The target was the RNA polymerase sigma-24 subunit, RpoE, from Proteinivoraceae.

Target sequence: MEPLLEKKIVEGLKKRELSSFEEFIKAYQRDIYNIALRFLNNEQDALDVTQEIFIKVLKKIDSFQGNSKLSTWLYRITINTCKDYIKKHYKHNNIYIDKGIDGEEGEIFYQLPSEQGEPSLVLEDKLKKEVLYKSIEILEPDYKEVIILRYINQLSYGEIGEILNIPEGTVKSRLYRGRLNLAKLLKERELL

Starting binder sequence: MTPQEKIKLYDRKFVYYLIKLVAIVADMSKKGLDNPKLIKKDEKVVAKLEKTMKKLYEGEIAAN

Co-folded model of the target and the binder:
Amino acid sequence: MEPLLEKKIVEGLKKRELSSFEEFIKAYQRDIYNIALRFLNNEQDALDVTQEIFIKVLKKIDSFQGNSKLSTWLYRITINTCKDYIKKHYKHNNIYIDKGIDGEEGEIFYQLPSEQGEPSLVLEDKLKKEVLYKSIEILEPDYKEVIILRYINQLSYGEIGEILNIPEGTVKSRLYRGRLNLAKLLKERELL
Amino acid sequence: MTPQEKIKLYDRKFVYYLIKLVAIVADMSKKGLDNPKLIKKDEKVVAKLEKTMKKLYEGEIAAN
């Protein structure tokens, strides 16, 4: 978003102008939804969280001082909201996630290949996609967030560090460790 | 190519390159994080991921 347009949108948001809010949603809805979708791996939950995030923006915009880009501030709200949603939604399900049993739609794919340990799961591109995003979903949140921000939202190491309030070196090391954990999960599912 | 076909193509390419990128780090853990051939391969795949997401977004706009 161009810096001058960002200033106008922020001013309009602080004044609660509907046109500024609509322009803000148009600018960011896709990116916010993609973060939520990859964090939660559930379309309806991602839609609900996306709406919650935009409502939070209206509640918090008065405290935005312009010390960071509007996008940085928004992504911080987004990550924190996704993490809070996981804590609330999965507090009873954390044990179930360990083997990918609960939280999956009882798809015949999950039941048949997982039970048999199919080494030949070089499947249709759709099934590869499902296994990949399921593996990202079950990553520890601190690894999940850096992978999503870097490779799906294509943010720089510096931008991610600013969003998460961590040094760039920490971003690099978390990306490395997150990718290793993801590689282990993909090997267990025969994608590697 | 229709916008829907473009979206399907580039979504498939994104999954392919992300899996490939994850595989490179497993090689790096065995051969060293400072291996120049693996660093170069990693940077090339990241660039392909970035280009793929740009194409996917273009397809989504065209479908709207």

All structures and effects on binding came from computational prediction, and none was measured.

## Variant 1

The first variant made Val15→Ala/Glu50→Tyr in the starting binder, and predicted binding worsened sharply. Val15, on the binder's first helix, had rested against target Lys128, Lys129 and Leu132. Glu50, on the second, had formed a salt bridge with target Arg150 and touched Gln154. The variant could not be placed reliably, perhaps because it gave up both nonpolar surface and a charge pair. The starting design remained the incumbent.

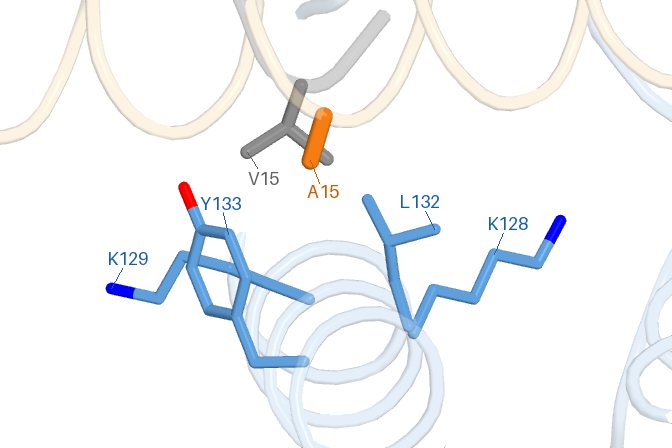
Val15→Ala beside target Lys128, Lys129, Leu132 and Tyr133, with the old side chain in gray, the new one in orange and target residues in blue. These views use one predicted model apiece and draw its polar contacts as dashes; the description keeps to bonds found in a majority of the models.

## Variant 2

When Val46→Tyr/Tyr57→Leu was modeled, the complex was stabilized. Val46, on the second helix, had only grazed target Arg150 and Tyr151. Tyrosine lay against both and hydrogen-bonded to the Arg150 backbone, while Leu57 kept its predecessor's contact with target Arg30. The longer reach and hydroxyl of Tyr46 offered a plausible explanation, although neither edit was tested alone. This variant became the incumbent.

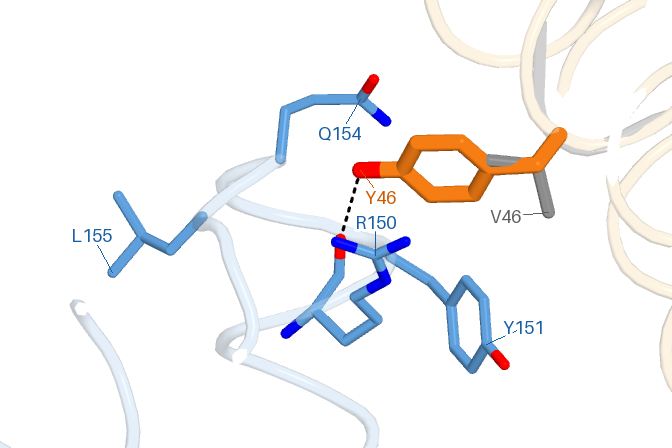
Val46→Tyr with target Arg150, Tyr151, Gln154 and Leu155.

## Variant 3

Phe14→Ala/Leu18→Asn probably left the binder holding the target less tightly, according to the prediction. On the first helix, Phe14 had covered target Ile152, and Leu18 had met Leu132 and Tyr151. Ala14 made no lasting contact, and Asn18 only brushed the leucine's partners. Smaller or polar side chains apparently left this hydrophobic patch poorly covered, and the edits were dropped.

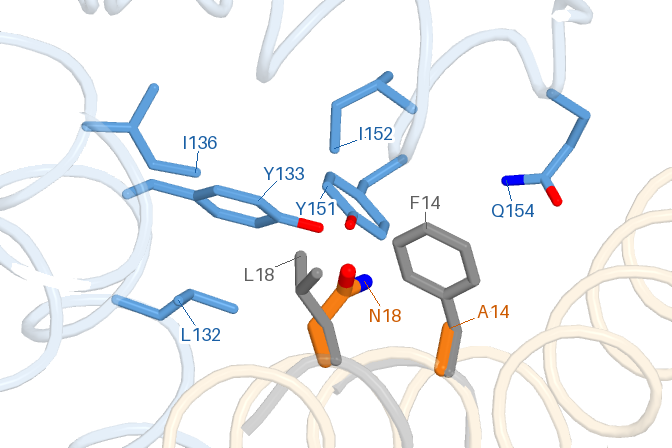
Phe14→Ala/Leu18→Asn near target Leu132, Tyr151 and Ile152.

## Variant 4

For Ile19→Met/Glu50→Leu, the predicted consequence was much weaker binding. Met19 kept the isoleucine's contact with target Leu132 and extended to Lys128 and Leu191, while binder Val15 lost touch with Lys128. Leu50 still met target Gln154, as Glu50 did in the incumbent, where it no longer paired with Arg150. These shifts did not explain so large a loss, though leucine may have been a poor neighbor for a polar amide. The incumbent stood.

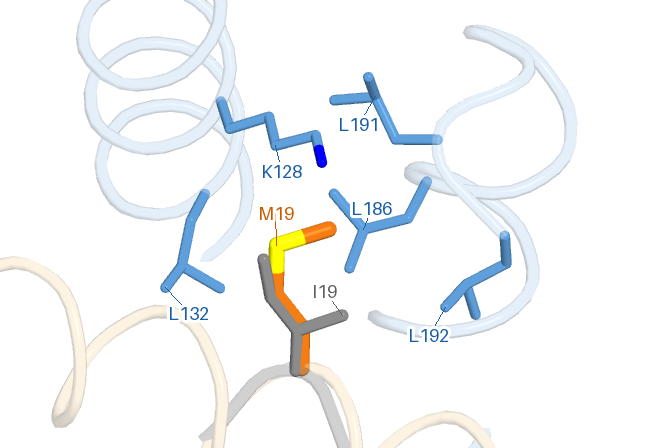
Ile19→Met among target Lys128, Leu132, Leu186 and Leu191.

## Variant 5

Modeling Leu49→Asp/Glu50→Asp strongly destabilized the complex, leaving no dependable binding arrangement. These second-helix residues had contacted target Tyr151 and Gln154, respectively. Aspartate at 49 would put a charge against an aromatic ring, and at 50 it would shorten the reach toward the glutamine. Either could have contributed, and neither was kept.

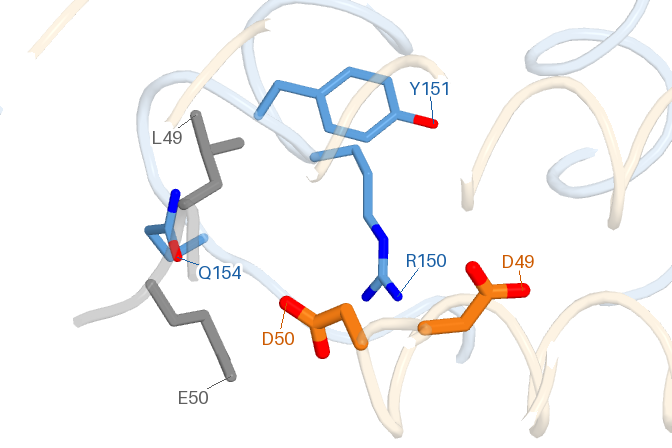
Leu49→Asp/Glu50→Asp, overlaid on the earlier design's pose, with target Arg150, Tyr151 and Gln154.

## Variant 6

Val15→Tyr/Leu49→Trp was expected to leave the binder far less tightly bound, and the variant was discarded. Val15 had fitted against target Lys128, Lys129 and Leu132, and Leu49 against Tyr151. The position of the altered binder was uncertain, possibly because large rings crowded sites that had accommodated compact aliphatic groups.

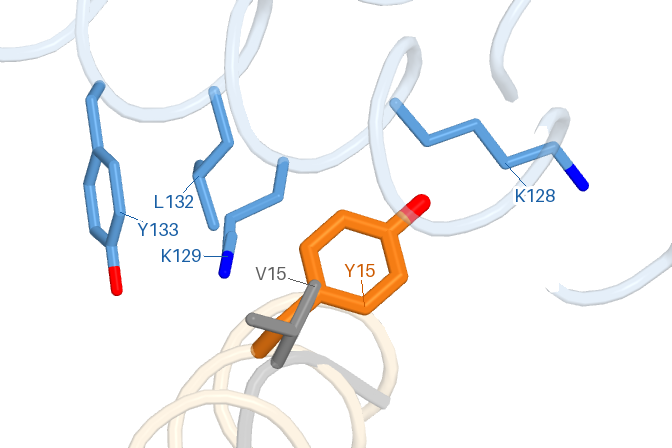
Val15→Tyr beside target Lys128, Lys129, Leu132 and Tyr133.

## Variant 7

The next edits were Arg12→Gln/Ala23→Val, and computed binding worsened. Arg12, early in the first helix, had formed a salt bridge with target Asp125, which the shorter, neutral glutamine scarcely reached. Val23 touched target Leu192 just as alanine had. The lost charge pair was the likelier cause, and the incumbent was retained.

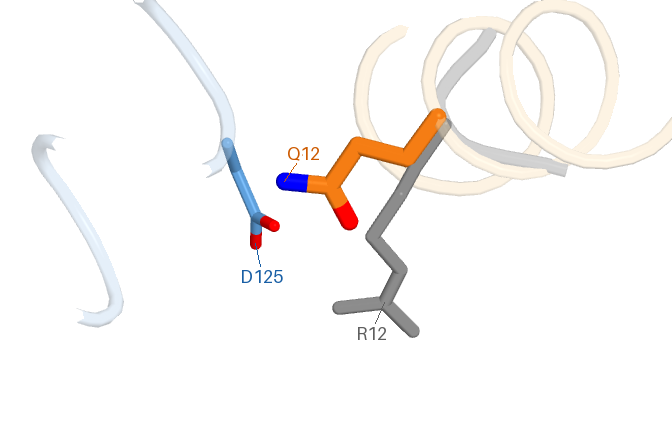
Arg12→Gln opposite target Asp125.

## Variant 8

When Val22→Lys/Ala26→Val was modeled, the complex was severely destabilized. Val22 had sat against target Leu182, Ala183 and Leu186, with Ala26, one turn along the first helix, just skimming Leu180. No trustworthy arrangement emerged. Burying lysine's charge in this nonpolar patch would be costly, and valine may have added crowding. Both edits were rejected.

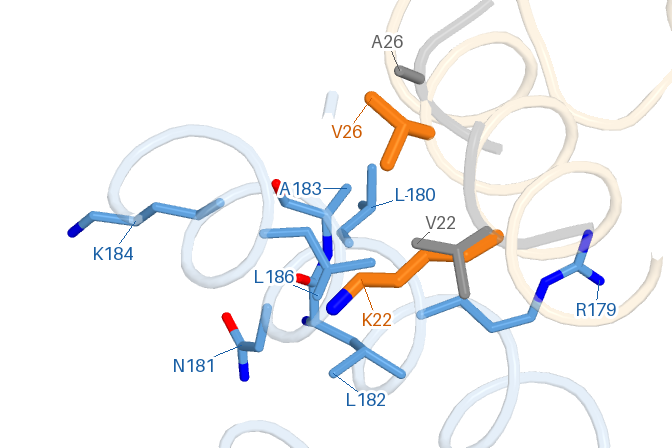
Val22→Lys/Ala26→Val, overlaid on the earlier design's pose, with target Leu180, Leu182, Ala183 and Leu186.

## Variant 9

Asp11→Glu/Arg12→Met/Val25→Leu/Glu60→Gln probably left the binder much more weakly attached, as modeled. Glu11 preserved the salt bridge to target Lys129 and added a hydrogen bond to Tyr133, and Leu25 kept valine's contacts with target Tyr176, Arg179 and Leu180. Met12 and Gln60 still touched target Asp125 and Arg30, respectively, but could no longer form salt bridges with them. Those losses, or the extra bulk at 25, may have outweighed the new bond. The incumbent was unchanged.

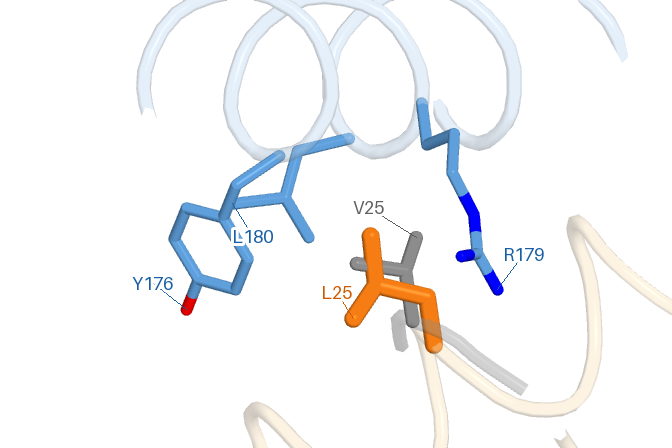
Val25→Leu against target Tyr176, Arg179 and Leu180.

## Variant 10

With Asp11→Pro/Arg12→Tyr/Val25→Ile/Tyr46→Ile, predicted binding fell steeply, and the binder could not be located with confidence. The edits removed the groups that had paired with target Lys129 and Asp125 and hydrogen-bonded to the Arg150 backbone. They also enlarged residue 25 and put a helix-disrupting proline in the first helix. No single cause could be separated, and none was carried forward.

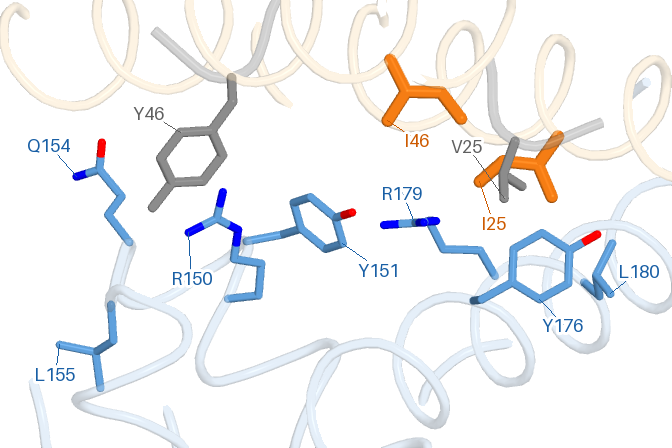
Val25→Ile/Tyr46→Ile with target Arg150, Tyr151, Tyr176, Arg179 and Leu180.

## Variant 11

When Asp11→Tyr/Ile19→Trp was modeled, the complex was greatly destabilized and its geometry became unreliable. Tyrosine could not replace the salt bridge from Asp11 to target Lys129, and tryptophan may have been too large for the place Ile19 had occupied against target Leu132. The incumbent stayed.

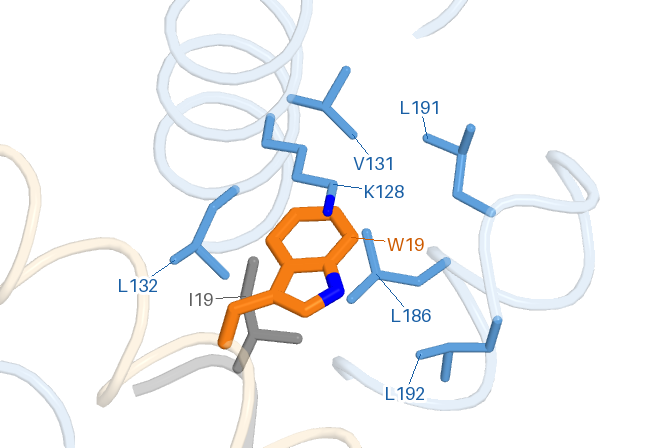
Ile19→Trp near target Lys128, Leu132, Leu186 and Leu191.

## Variant 12

Val25→Ala/Ser29→Glu was predicted to leave the binder holding the target more tightly. Late in the first helix, Ala25 kept valine's contacts with target Tyr176 and Arg179 but released Leu180. Glu29 then lay against Leu180, which serine had hardly reached, and hydrogen-bonded to Tyr176. The smaller residue may have let the helices settle together while the longer one took over its contact. Both edits entered the incumbent.

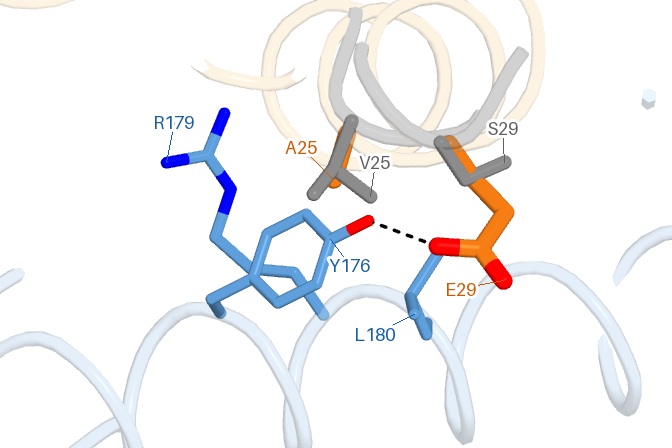
Val25→Ala/Ser29→Glu with target Tyr176, Arg179 and Leu180.

## Variant 13

The edits Lys8→Arg/Phe14→Tyr/Leu21→Gln/Glu50→His weakened computed binding. Residue 8 stayed clear of the target. Tyr14 added a hydrogen bond to the backbone of target Tyr151, and His50 added one to Gln154. Gln21 kept leucine's contact with target Tyr151 and its main-chain bond to Arg179. The contacts did not account for the decline, although burying a polar amide at 21 may have carried a cost. The variant was set aside.

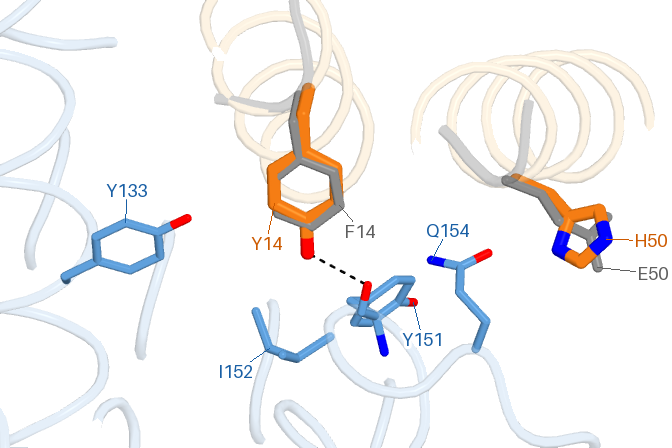
Phe14→Tyr/Glu50→His near target Tyr151, Ile152 and Gln154.

## Variant 14

When Phe14→Glu/Ile19→His was modeled, the stability of the complex was essentially unaffected. Glu14 traded the contact with target Ile152 for a hydrogen bond to Tyr133, and His19 kept Leu132 while exchanging Leu186 for Lys128. Elsewhere, binder Val22 gained target Leu192, but Arg12 lay less closely against Asp125, Val15 lost Leu132, and Glu29 lost its bond to Tyr176. Gains and losses seemed to cancel, suggesting some tolerance of polar residues at 14 and 19. The incumbent was kept.

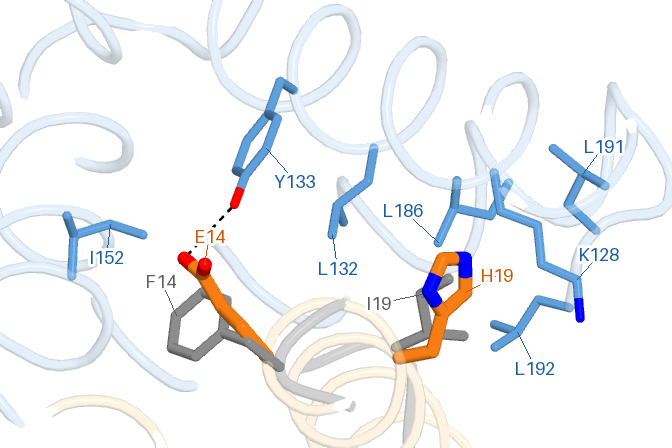
Phe14→Glu/Ile19→His among target Lys128, Leu132, Tyr133, Ile152 and Leu186.

## Variant 15

Leu18→Tyr/Leu33→Met/Leu49→Phe/Leu57→Ile probably left the binder with far lower predicted affinity, and no credible placement was found. Leu18 and Leu49 had both met target Tyr151, so two new rings there may have overfilled the space. The edits at loop residue 33, beside target Tyr176, and at 57, beside Arg30, were milder but could not be excluded as causes. All were dropped.

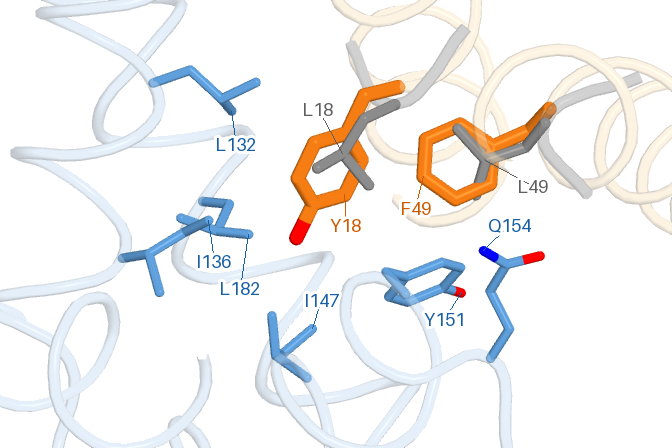
Leu18→Tyr/Leu49→Phe around target Leu132, Tyr151 and Gln154.

## Variant 16

For Ile24→Gly/Glu50→Met, the computed result was a large loss of binding. Residue 24 remained marginal to target Arg179, and Met50 still touched Gln154. Binder Ala25 gained target Leu180, Val15 lost Lys128, and Lys30 moved away from the like-charged Lys187. These changes explained little. Glycine may have loosened the first helix, or a nonpolar residue may again have suited position 50 poorly. The incumbent held.

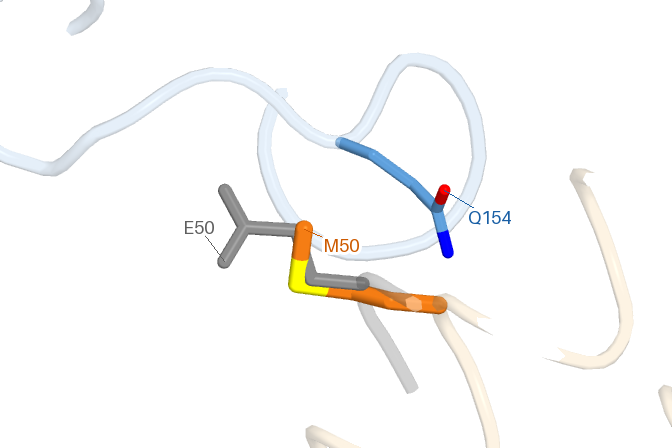
Glu50→Met beside target Gln154.

## Variant 17

When Val22→Ile/Glu29→Ala/Leu33→Lys/Glu50→Gln was modeled, the complex was stabilized. Ile22 brought more nonpolar surface to the same target residues, Leu182, Ala183 and Leu186. Ala29 kept the contact with target Leu180 and bonded to Tyr176 through its main chain, so the glutamate side chain appeared dispensable. Lys33 stayed against Tyr176, now joined by binder Met28, while Val15 lost target Lys128. Gln50 met target Gln154 with glutamate's length and a polar tip. The gain could not be assigned to one edit, and all four passed into the incumbent.

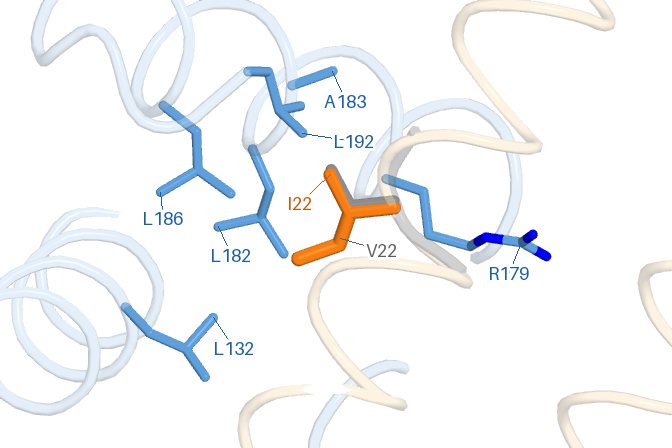
Val22→Ile against target Leu182, Ala183 and Leu186.

## Variant 18

Ala25→Lys/Ala26→Ile was expected to leave the binder much less tightly bound, and the prediction settled on no clear complex. Ala25 had touched target Arg179, and Ala26 had lain just off Leu180, Ala183 and Lys187. Larger side chains probably had little room here, and lysine would also place a positive charge beside the arginine. The edits were not kept.

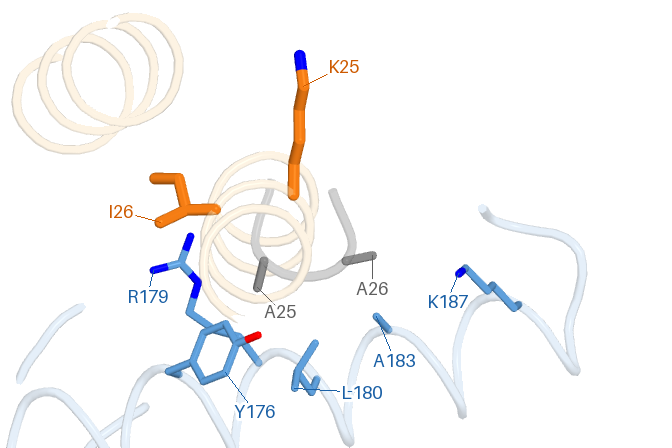
Ala25→Lys/Ala26→Ile, overlaid on the earlier design's pose, with target Arg179, Leu180, Ala183 and Lys187.

## Final design

Variant 17 was the best overall, with a confidently modeled interface and much stronger predicted binding than the start. Its net edits were Val22→Ile/Val25→Ala/Ser29→Ala/Leu33→Lys/Val46→Tyr/Glu50→Gln/Tyr57→Leu.

Final binder sequence: MTPQEKIKLYDRKFVYYLIKLIAIAADMAKKGKDNPKLIKKDEKVYAKLQKTMKKLLEGEIAAN

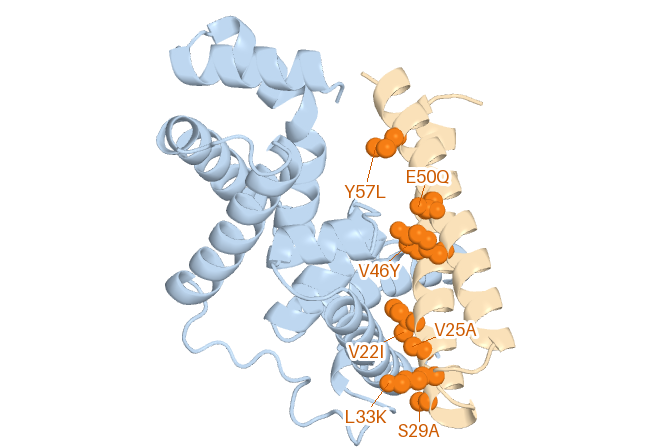
The final complex, with the target in pale blue, the binder in pale orange and side chains that differ from the start as orange spheres.

## What the predictions favored

Because edits always came in groups, preferences at single positions remained inferences. The predictions favored medium-sized aliphatic residues at binder positions 15, 18, 21, 22 and 49, covering target Leu132, Tyr151 and the Leu182–Leu186 patch. They favored alanine at 25, 26 and 29, facing the target helix that bears Tyr176, Arg179 and Leu180. On the binder's second helix, they favored tyrosine at 46, reaching the backbone of target Arg150, and glutamine or glutamate at 50, beside Gln154. Salt bridges from binder Asp11, Arg12, Asp42 and Glu60 to target Lys129, Asp125, Arg179 and Arg30, respectively, completed the interface.

The predictions disfavored variants with aromatic rings at binder positions 15, 18, 19 or 49 (histidine at 19 excepted), a charge at 22 or 49, enlarged side chains at 25 or 26, or a nonpolar residue at 50. They also disfavored those that lost the Arg12 salt bridge or put proline or glycine in the first helix.